User: The target is a Nocardia nitroreductase/quinone reductase family protein: MVIITTTGAKSGRAITNPLVYLPDGDRIVLIASNGGADKHPAWYFNLLADPELTLEVGSETYRGKAELVADPERTALYDRMVERLPGFAEYRDKTSREIPVFAVYRTS

The starting antibody Fv, numbered sequentially along each chain (H: heavy, L: light, target residues unprefixed), is: VH: EVQLVQSGAEVKKPGSSVKVSCKASGGIFSDLVISWVRQAPGQGLEWMGGILPKFDLTNYAQKFQGRVTITADESTSTAYMELSSLRSEDTAVYYCARALMLIGLMDSWGQGTLVTVSS VL: NFMLTQPHSVSESPGKTVTISCTRSSGNIGDNSVYWYQQRPGSAPTTVIYRYDVRPSGVPDRFSGSIDSSSNSASLTISGLKTEDEADYYCQSSDTSRGTSVFGGGTKLTVL

The predicted pose of the binder on its target:
């Protein structure tokens, strides 16, 4: 579980979301599955507008920078999340939208 | 896969404006970021700005602030770049691209639109 | 703001390896993504590397990217050069805190 704080793309205000994540070495991966819904979650648009965010992972809080991941890396990371949490396969099957994937790199 | 098709070449006089279109397919248009990049003859690539259509949210390179307007029409899945007060040094090929972030970082490109500014 | 400096041109023979550098003038090269684009004459650019060293679908594995923090630079390496690799190559990076994005000046690759 990670708690992310993003800047609202419309409001400019701090927006907090608890998410599951995929650890990947020095980065973490966030998947905009939105439970398989047909619309992207609000934090997806927030990160496109301003990629800087705050992350709380366990007892550590730090600043990060998100980057949208293109194929084939997007699919590979999604498949790794399915291995950890098989319910993500169901999310992918529930929607026709391409589920976005972000890689997050620590900056501070 | 996102595909981008741009409007045709234009010839303009100094002091006028040009509006280049960029029609997107292969995705939900309002969810995309569309960036604009230009290339003068024999020169390199220059980022102009971008738009996130969902919120009509734009970001412009400082060099073009005040002369460029980037808009989007969700009903036609089309982004537009309008450059005003044209000068001869604005002669260039103008590209749209799908960007991964509002500040650029492109992963698919339109075919380009030649704009010639001549007196 | 910052600049990205590339050599104006490089050349090498078919089958050999070439490296194109991209040096950042201020800020750390590793703090912002570096993208590489190929532009053949008369064509739109195409993305060949994103996030330093990742290839999009359809890009041959002979294209690779890297960074070197000590020289504050990124590099595009093309091994097994083919005549079809003859193109202009651009790096791009950003400063997300300032909302700016910059291309390098471009490098003309000639395959002799």
């Amino acid at each position: 579980m990670v708690i992310i704080t993003t800047t609202g793309a419309k409001s400019g205000r701090a927006i907090t979301n608890p998410l599951v994540y995929l650890p990947d070495g020095d980065r973490i991966v966030l998947i905009a599955s939105n439970g398989g819904a047909d619309k992207h979650p609000a934090w997806y648009f927030n990160l496109l507008a301003d990629p800087e965010l705050t992350l709380e992972v366990g007892s550590e809080t730090y600043r990060g920078k998100a980057e949208l991941v293109a194929d084939p890396e997007r699919t590979a990371l999604y498949d790794r999340m399915v291995e950890r949490l098989p319910g993500f396969a169901e999310y992918r099957d529930k929607t026709s939208r391409e589920i976005p994937v972000f890689a997050v790199y620590r900056t501070s | 896969e996102v595909q981008l098709v741009q409007s045709g070449a234009e010839v303009k006089k100094p002091g006028s404006s040009v509006k280049v279109s960029c029609k997107a397919s292969g995705g939900i248009f309002s969810d995309l970021v569309i960036s604009w990049v230009r290339q003068a003859p024999g020169q390199g690539l220059e980022w102009m700005g971008g738009i996130l259509p969902k919120f009509d949210l734009t970001n412009y390179a400082q060099k073009f602030q005040g002369r460029v307007t980037i808009t989007a029409d969700e009903s036609t899945s089309t982004a537009y770049m309008e450059l005003s007060s044209l000068r001869s040094e604005d002669t260039a090929v103008y590209y749209c691209a799908r960007a991964l972030m509002l500040i650029g970082l492109m992963d698919s490109w339109g075919q380009g639109t030649l704009v010639t500014v001549s007196s | 703001n910052f600049m990205l400096t590339q050599p104006h041109s490089v050349s090498e023979s078919p089958g050999k390896t070439v490296t194109i550098s991209c040096t950042r003038s201020s800020g750390n090269i590793g703090d912002n993504s570096v993208y590489w684009y190929q532009q053949r004459p008369g064509s739109a650019p195409t993305t060949v590397i994103y996030r330093y060293d990742v290839r999009p679908s359809g890009v041959p594995d002979r294209f690779s990217g890297s960074i070197d923090s000590s020289s504050n630079s990124a590099s595009l390496t093309i091994s097994g050069l083919k005549t079809e690799d003859e193109a202009d190559y651009y790096c791009q990076s950003s400063d997300t805190s300032r909302g700016t994005s910059v291309f390098g000046g471009g490098t003309k690759l000639t395959v002799l």

Advisor: All structures and binding effects here are computed predictions, not measurements.

User: Would a mutant with L to Y at position H:100 and M to G at position H:101 bind weaker than the starting design, or stronger?

Advisor: Stronger, the prediction says, so it becomes the template for further mutations. In CDR-H3, H:Y100 keeps the leucine's contact with L68 and also reaches A70, while H:G101 drops a side chain that only grazes the target. Elsewhere, L:Y50 gains a hydrogen bond to E73 and L:T96 settles against E52. The broader packing may help, though neither mutation can be credited alone.

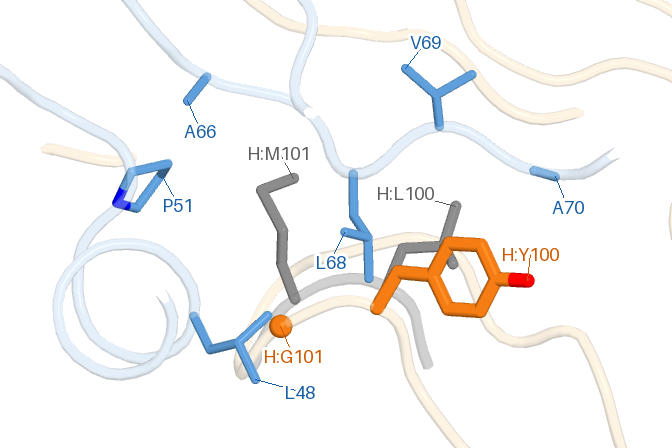
H:L100 to Y and H:M101 to G near L48, L68 and A70, with old side chains gray, new ones orange and target residues blue. These views use one predicted model apiece and draw its polar contacts as dashes; the text follows the consensus of the predictions, so the two can differ.

User: What is the net effect of Y to R at position H:100 with Y to W at position L:50?

Advisor: No net effect on binding is predicted, and the template stays. H:R100 still lies against L68 and A70, probably using its long aliphatic stem. L:W50 loses the tyrosine's hydrogen bonds to E73 and the A70 backbone, and L:R51 loses its bond to Y105. New packing between H:I103 and P51 may partly compensate.

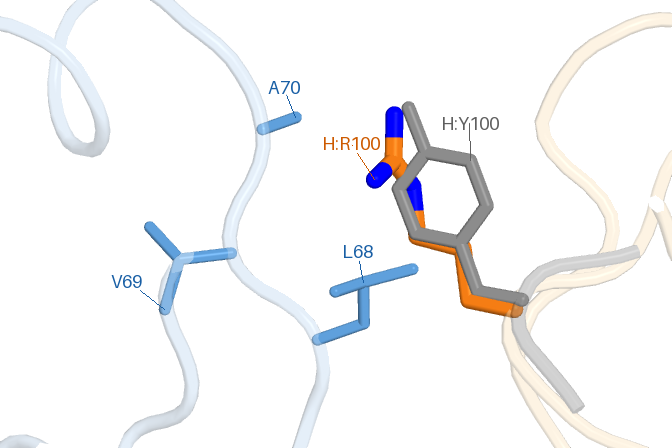
H:Y100 to R beside L68, V69 and A70.

User: Does P to I at position H:53 retain, exceed or fall short of the template's binding?

Advisor: It is predicted to exceed it, and this mutant is the new template. Neither residue makes lasting contact with the target, but neighbouring H:L52 now presses against L48 and A49. Removing proline's backbone constraint may let CDR-H2 sit better against that helix.

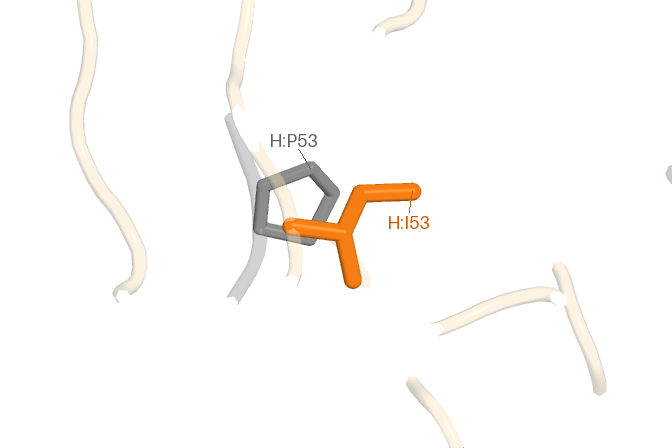
H:P53 to I, with no target residue near enough to draw.

User: Will R to N at position L:51 and S to P at position L:97 let the binder engage more strongly?

Advisor: No, far less strongly in the prediction, so both are dropped. In the template, L:R51 lies along E67 and Y105, hydrogen bonds to Y105 and forms a salt bridge with E73, while L:S97 only brushes E52. The mutant cannot be placed reliably on the target. Asparagine may lack the needed reach and charge, or proline may distort CDR-L3.

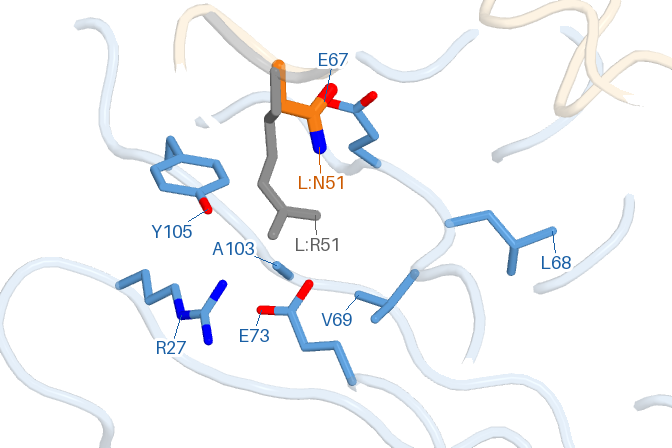
L:R51 to N, overlaid on the template's pose, near E67, E73 and Y105.

User: Would I to L at position H:103 with D to E at position L:31 bind weaker or stronger?

Advisor: Probably neither; predicted binding is roughly equal and the template stands. H:L103 gives up only a faint contact with P51. L:E31 keeps the hydrogen bond to K65, which uses the binder's backbone and so plausibly tolerates a longer side chain.

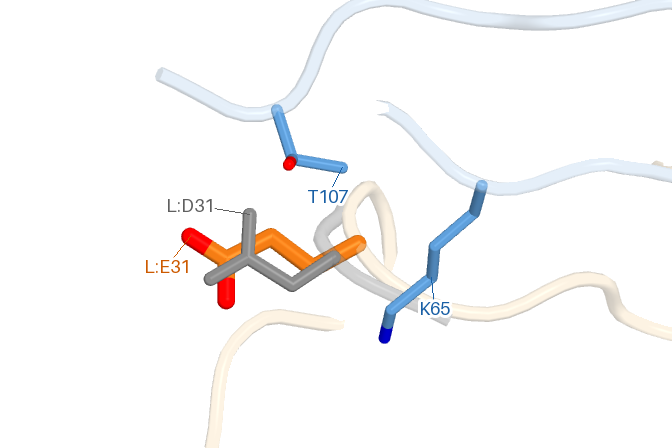
L:D31 to E near K65 and T107.

User: What is the net effect of Y to K at position L:50 and T to R at position L:96?

Advisor: A large net loss in predicted binding, so neither is kept. L:K50 loses the ring's packing against A70 and its hydrogen bond to E73. L:R96 forms salt bridges with D50 and E52, but approaches the positive R63 and gives up threonine's contacts with P51 and K65. The bond from L:N32 to K65 and the salt bridge from L:R51 to E73 also go. New charge pairs apparently cannot make up for this disrupted network.

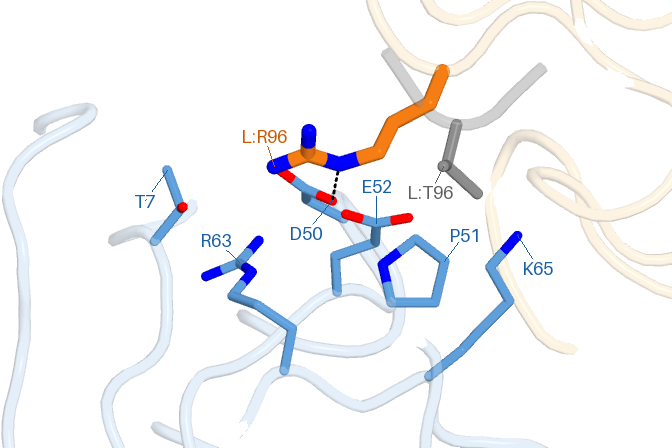
L:T96 to R among D50, P51, E52, R63 and K65.

User: Determine whether L to W at position H:52 with S to M at position L:57 retains, exceeds or falls short of the template's binding.

Advisor: It is predicted to fall far short, and the template stays. H:L52 fits against L48 and A49, whereas L:S57 merely skims D71 and P72. Tryptophan may be too bulky beside the helix, but the mutant has no dependable bound structure and the mutations are not separated.

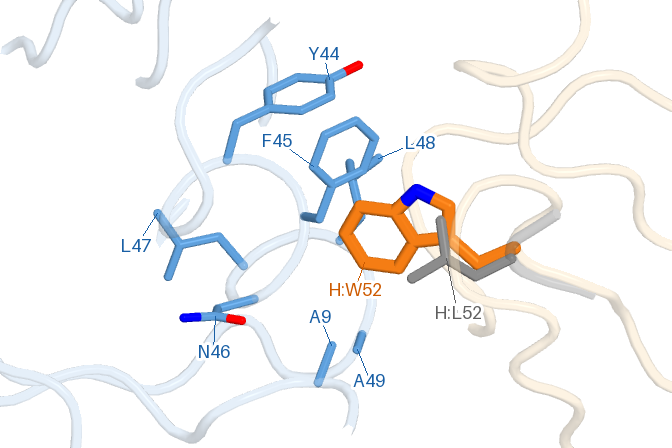
H:L52 to W, overlaid on the template's pose, near F45, L48 and A49.

User: Will M to L at position H:106 let the binder engage more strongly?

Advisor: No, about as strongly by prediction, so methionine remains. Neither side chain holds a contact with the target, which is consistent with a neutral hydrophobic swap in CDR-H3.

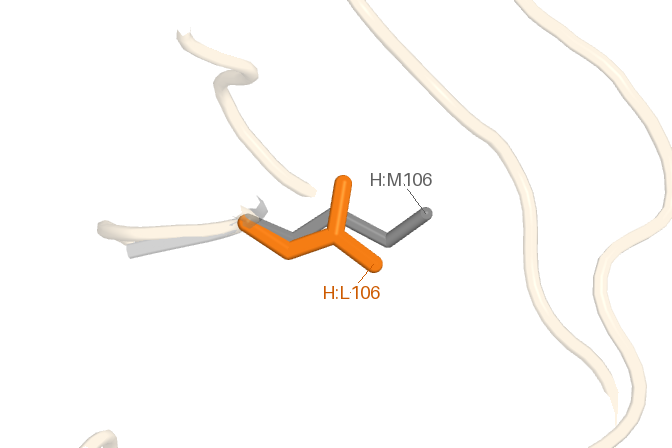
H:M106 to L, with no target residue close enough to show.

User: Would D to W at position H:31 with F to M at position H:55 bind weaker or stronger?

Advisor: Roughly equal binding is expected, leaving the template unchanged. H:W31 still covers H40 and F45 and reaches R97, but lacks aspartate's hydrogen bond to H40. H:M55 meets A9, K10 and F45 as phenylalanine does, and H:L52 picks up F45. The added packing may balance the lost bond.

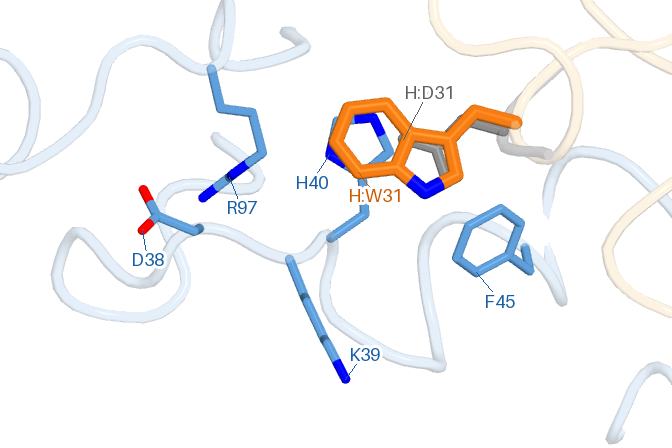
H:D31 to W near H40, F45 and R97.

User: What is the net effect of F to Y at position H:55 alone?

Advisor: A large predicted loss in binding, so the template stays. H:F55 rests against A9, K10 and F45, and the mutant yields no trustworthy binding arrangement. Tyrosine adds only a hydroxyl, and the contacts do not explain so large a drop.

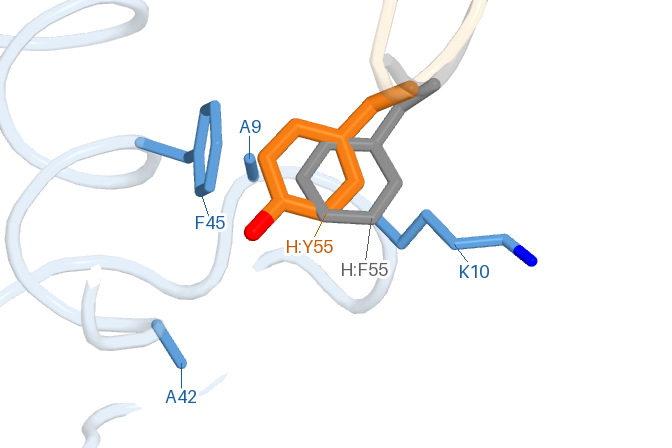
H:F55 to Y, overlaid on the template's pose, beside A9, K10 and F45.

User: Does D to H at position H:31 with T to Y at position L:96 retain, exceed or fall short of the template's binding?

Advisor: It falls far short in the prediction and is set aside. H:H31 stays against H40 and F45 but loses the hydrogen bond to H40. L:Y96 still touches P51 and K65, without threonine's hydrogen bonds to E52 and K65. Since the H:W31 mutant loses the H40 bond at no overall cost, L:96 is the likelier cause: a large ring probably cannot place its hydroxyl where threonine does.

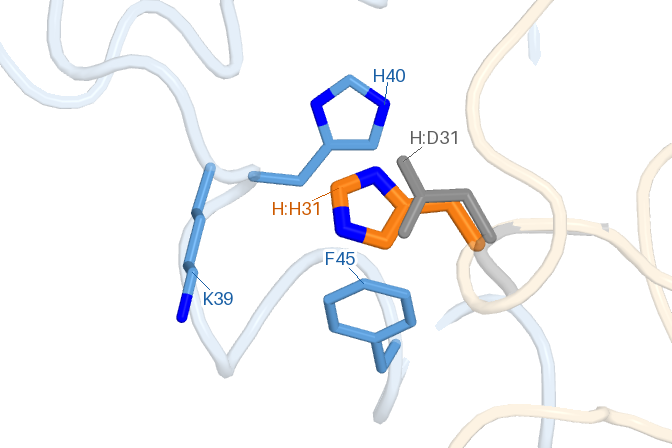
H:D31 to H beside K39, H40 and F45.

User: Will D to S at position H:31 and R to M at position L:51 let the binder engage more strongly?

Advisor: No, modelled binding is far weaker, and neither is carried forward. The mutant has no reliable placement, so its contacts are unknown. Serine shortens the side chain facing H40 and F45, and methionine cannot reproduce arginine's polar bonds with E73 and Y105. Both mutants lacking L:R51 fare badly, which suggests it matters, although each carries another mutation.

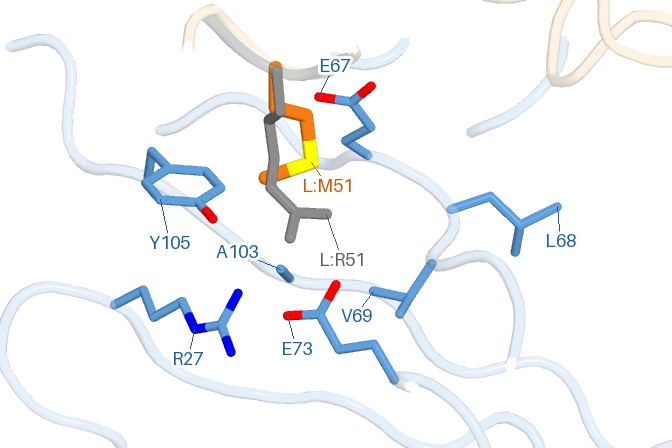
L:R51 to M, overlaid on the template's pose, near E67, E73 and Y105.

User: Would L to S at position H:57 with Y to H at position H:100 bind weaker or stronger?

Advisor: Probably neither; computed binding is similar and the template holds. Position H:57 only grazes the target with either residue. H:H100 keeps L68 but no longer reaches A70, suggesting that this extra contact is dispensable.

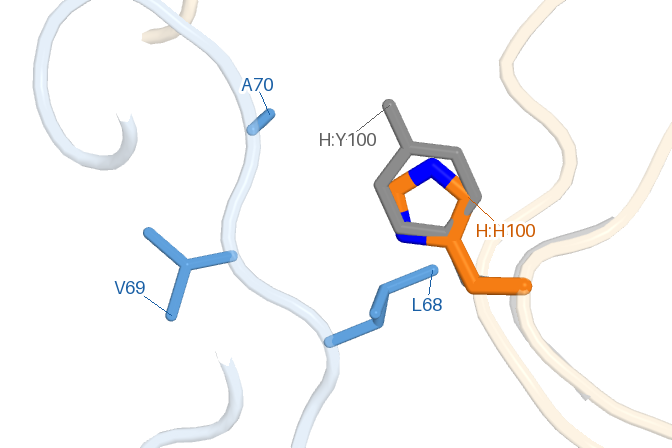
H:Y100 to H beside L68, V69 and A70.

User: What is the net effect of F to Y at position H:55 together with G to K at position L:99?

Advisor: A net gain in predicted binding, making this the new template. Where glycine has no stable contact, L:K99 reaches from CDR-L3 to form a salt bridge with D50. H:Y55 sits against A9, K10 and F45 just as phenylalanine does. Given tyrosine's poor result alone, lysine is the likely source of the gain, though the contacts do not show why tyrosine is now tolerated.

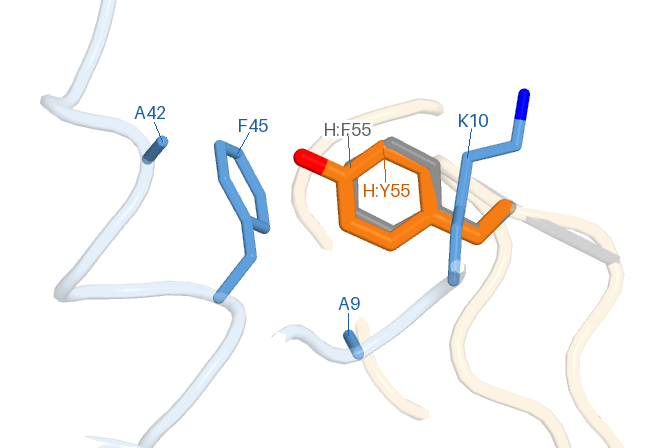
H:F55 to Y near A9, K10, A42 and F45.

User: Determine whether the reversal, Y to F at position H:55, retains, exceeds or falls short of this template's binding.

Advisor: It is predicted to retain it, and the template keeps H:Y55. Either ring contacts A9, K10 and F45. With L:K99 present the hydroxyl seems to matter little, which supports crediting the lysine for the preceding gain.

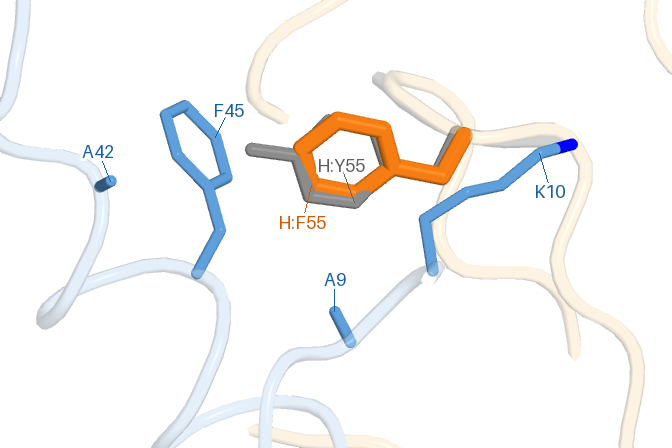
H:Y55 to F near A9, K10, A42 and F45.

User: Will S to R at position L:57 let the binder engage more strongly?

Advisor: No, about as strongly according to the prediction, so serine stays. A glancing contact with D71 and P72 becomes a hydrogen bond between the backbones of L:R57 and D71. That bond does not use arginine's charge and brings no evident benefit.

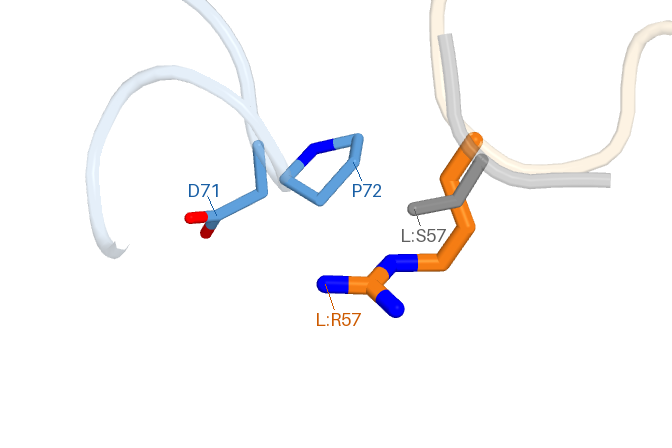
L:S57 to R beside D71 and P72.

User: Would Y to F at both positions H:55 and H:100 bind weaker or stronger?

Advisor: Probably neither; the predictions are roughly equal and the template is unchanged. H:F55 keeps A9, K10 and F45, and H:F100 keeps L68 and A70. Both sites appear to rely on packing more than on a hydroxyl.

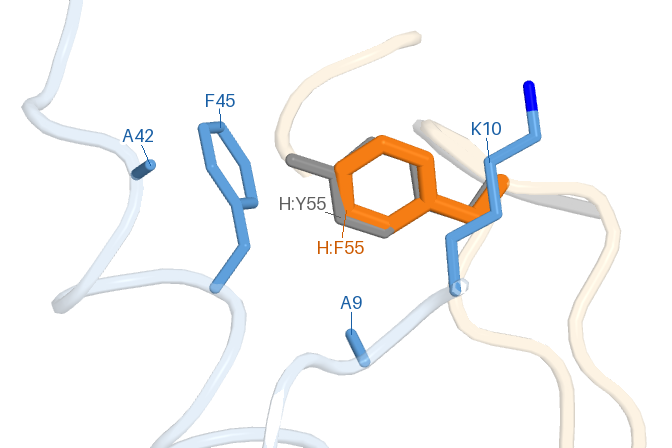
H:Y55 to F beside A9, K10 and F45.

User: Which design is best overall?

Advisor: The current template, predicted to bind far better than the start, carries H:I53, H:Y55, H:Y100, H:G101 and L:K99: VH: EVQLVQSGAEVKKPGSSVKVSCKASGGIFSDLVISWVRQAPGQGLEWMGGILIKYDLTNYAQKFQGRVTITADESTSTAYMELSSLRSEDTAVYYCARAYGLIGLMDSWGQGTLVTVSS VL: NFMLTQPHSVSESPGKTVTISCTRSSGNIGDNSVYWYQQRPGSAPTTVIYRYDVRPSGVPDRFSGSIDSSSNSASLTISGLKTEDEADYYCQSSDTSRKTSVFGGGTKLTVL

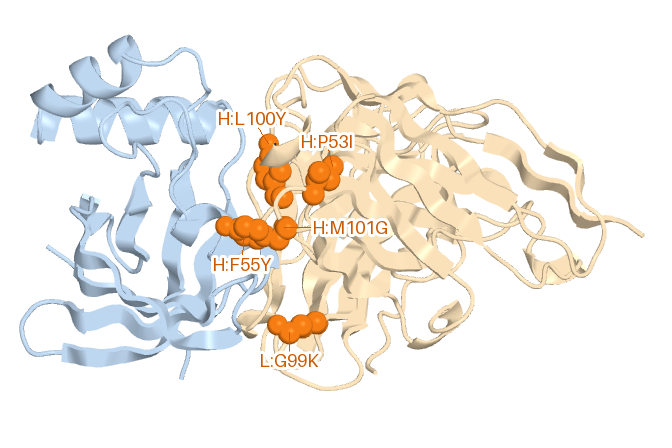
The final complex, with the target pale blue, the binder pale orange and side chains that differ from the start as orange spheres.

User: What does this target want from a binder?

Advisor: The predictions favor mostly nonpolar packing from the heavy chain and a polar network from the light chain. Around the helix bearing F45 and L48, they favor compact hydrophobic residues, H:V33 and H:L52, with isoleucine over proline at H:53, while H:L102 bonds to the L48 backbone. Phenylalanine suits H:55, methionine appears acceptable, and tyrosine fares well only alongside L:K99. H:100 needs to cover L68, which several side chains manage.

On the light chain, they favor lysine at L:99 for D50, a small hydrogen-bonding threonine at L:96 for E52 and K65, an aromatic ring at L:50 near A70, and arginine at L:51 against E67 and Y105. L:N32, L:S33 and L:Y35 add hydrogen bonds at K65 and E67.

They disfavor bulky replacements at H:52 or L:96, lysine at L:50, proline at L:97 and loss of L:R51, though each of these warnings rests on paired mutations.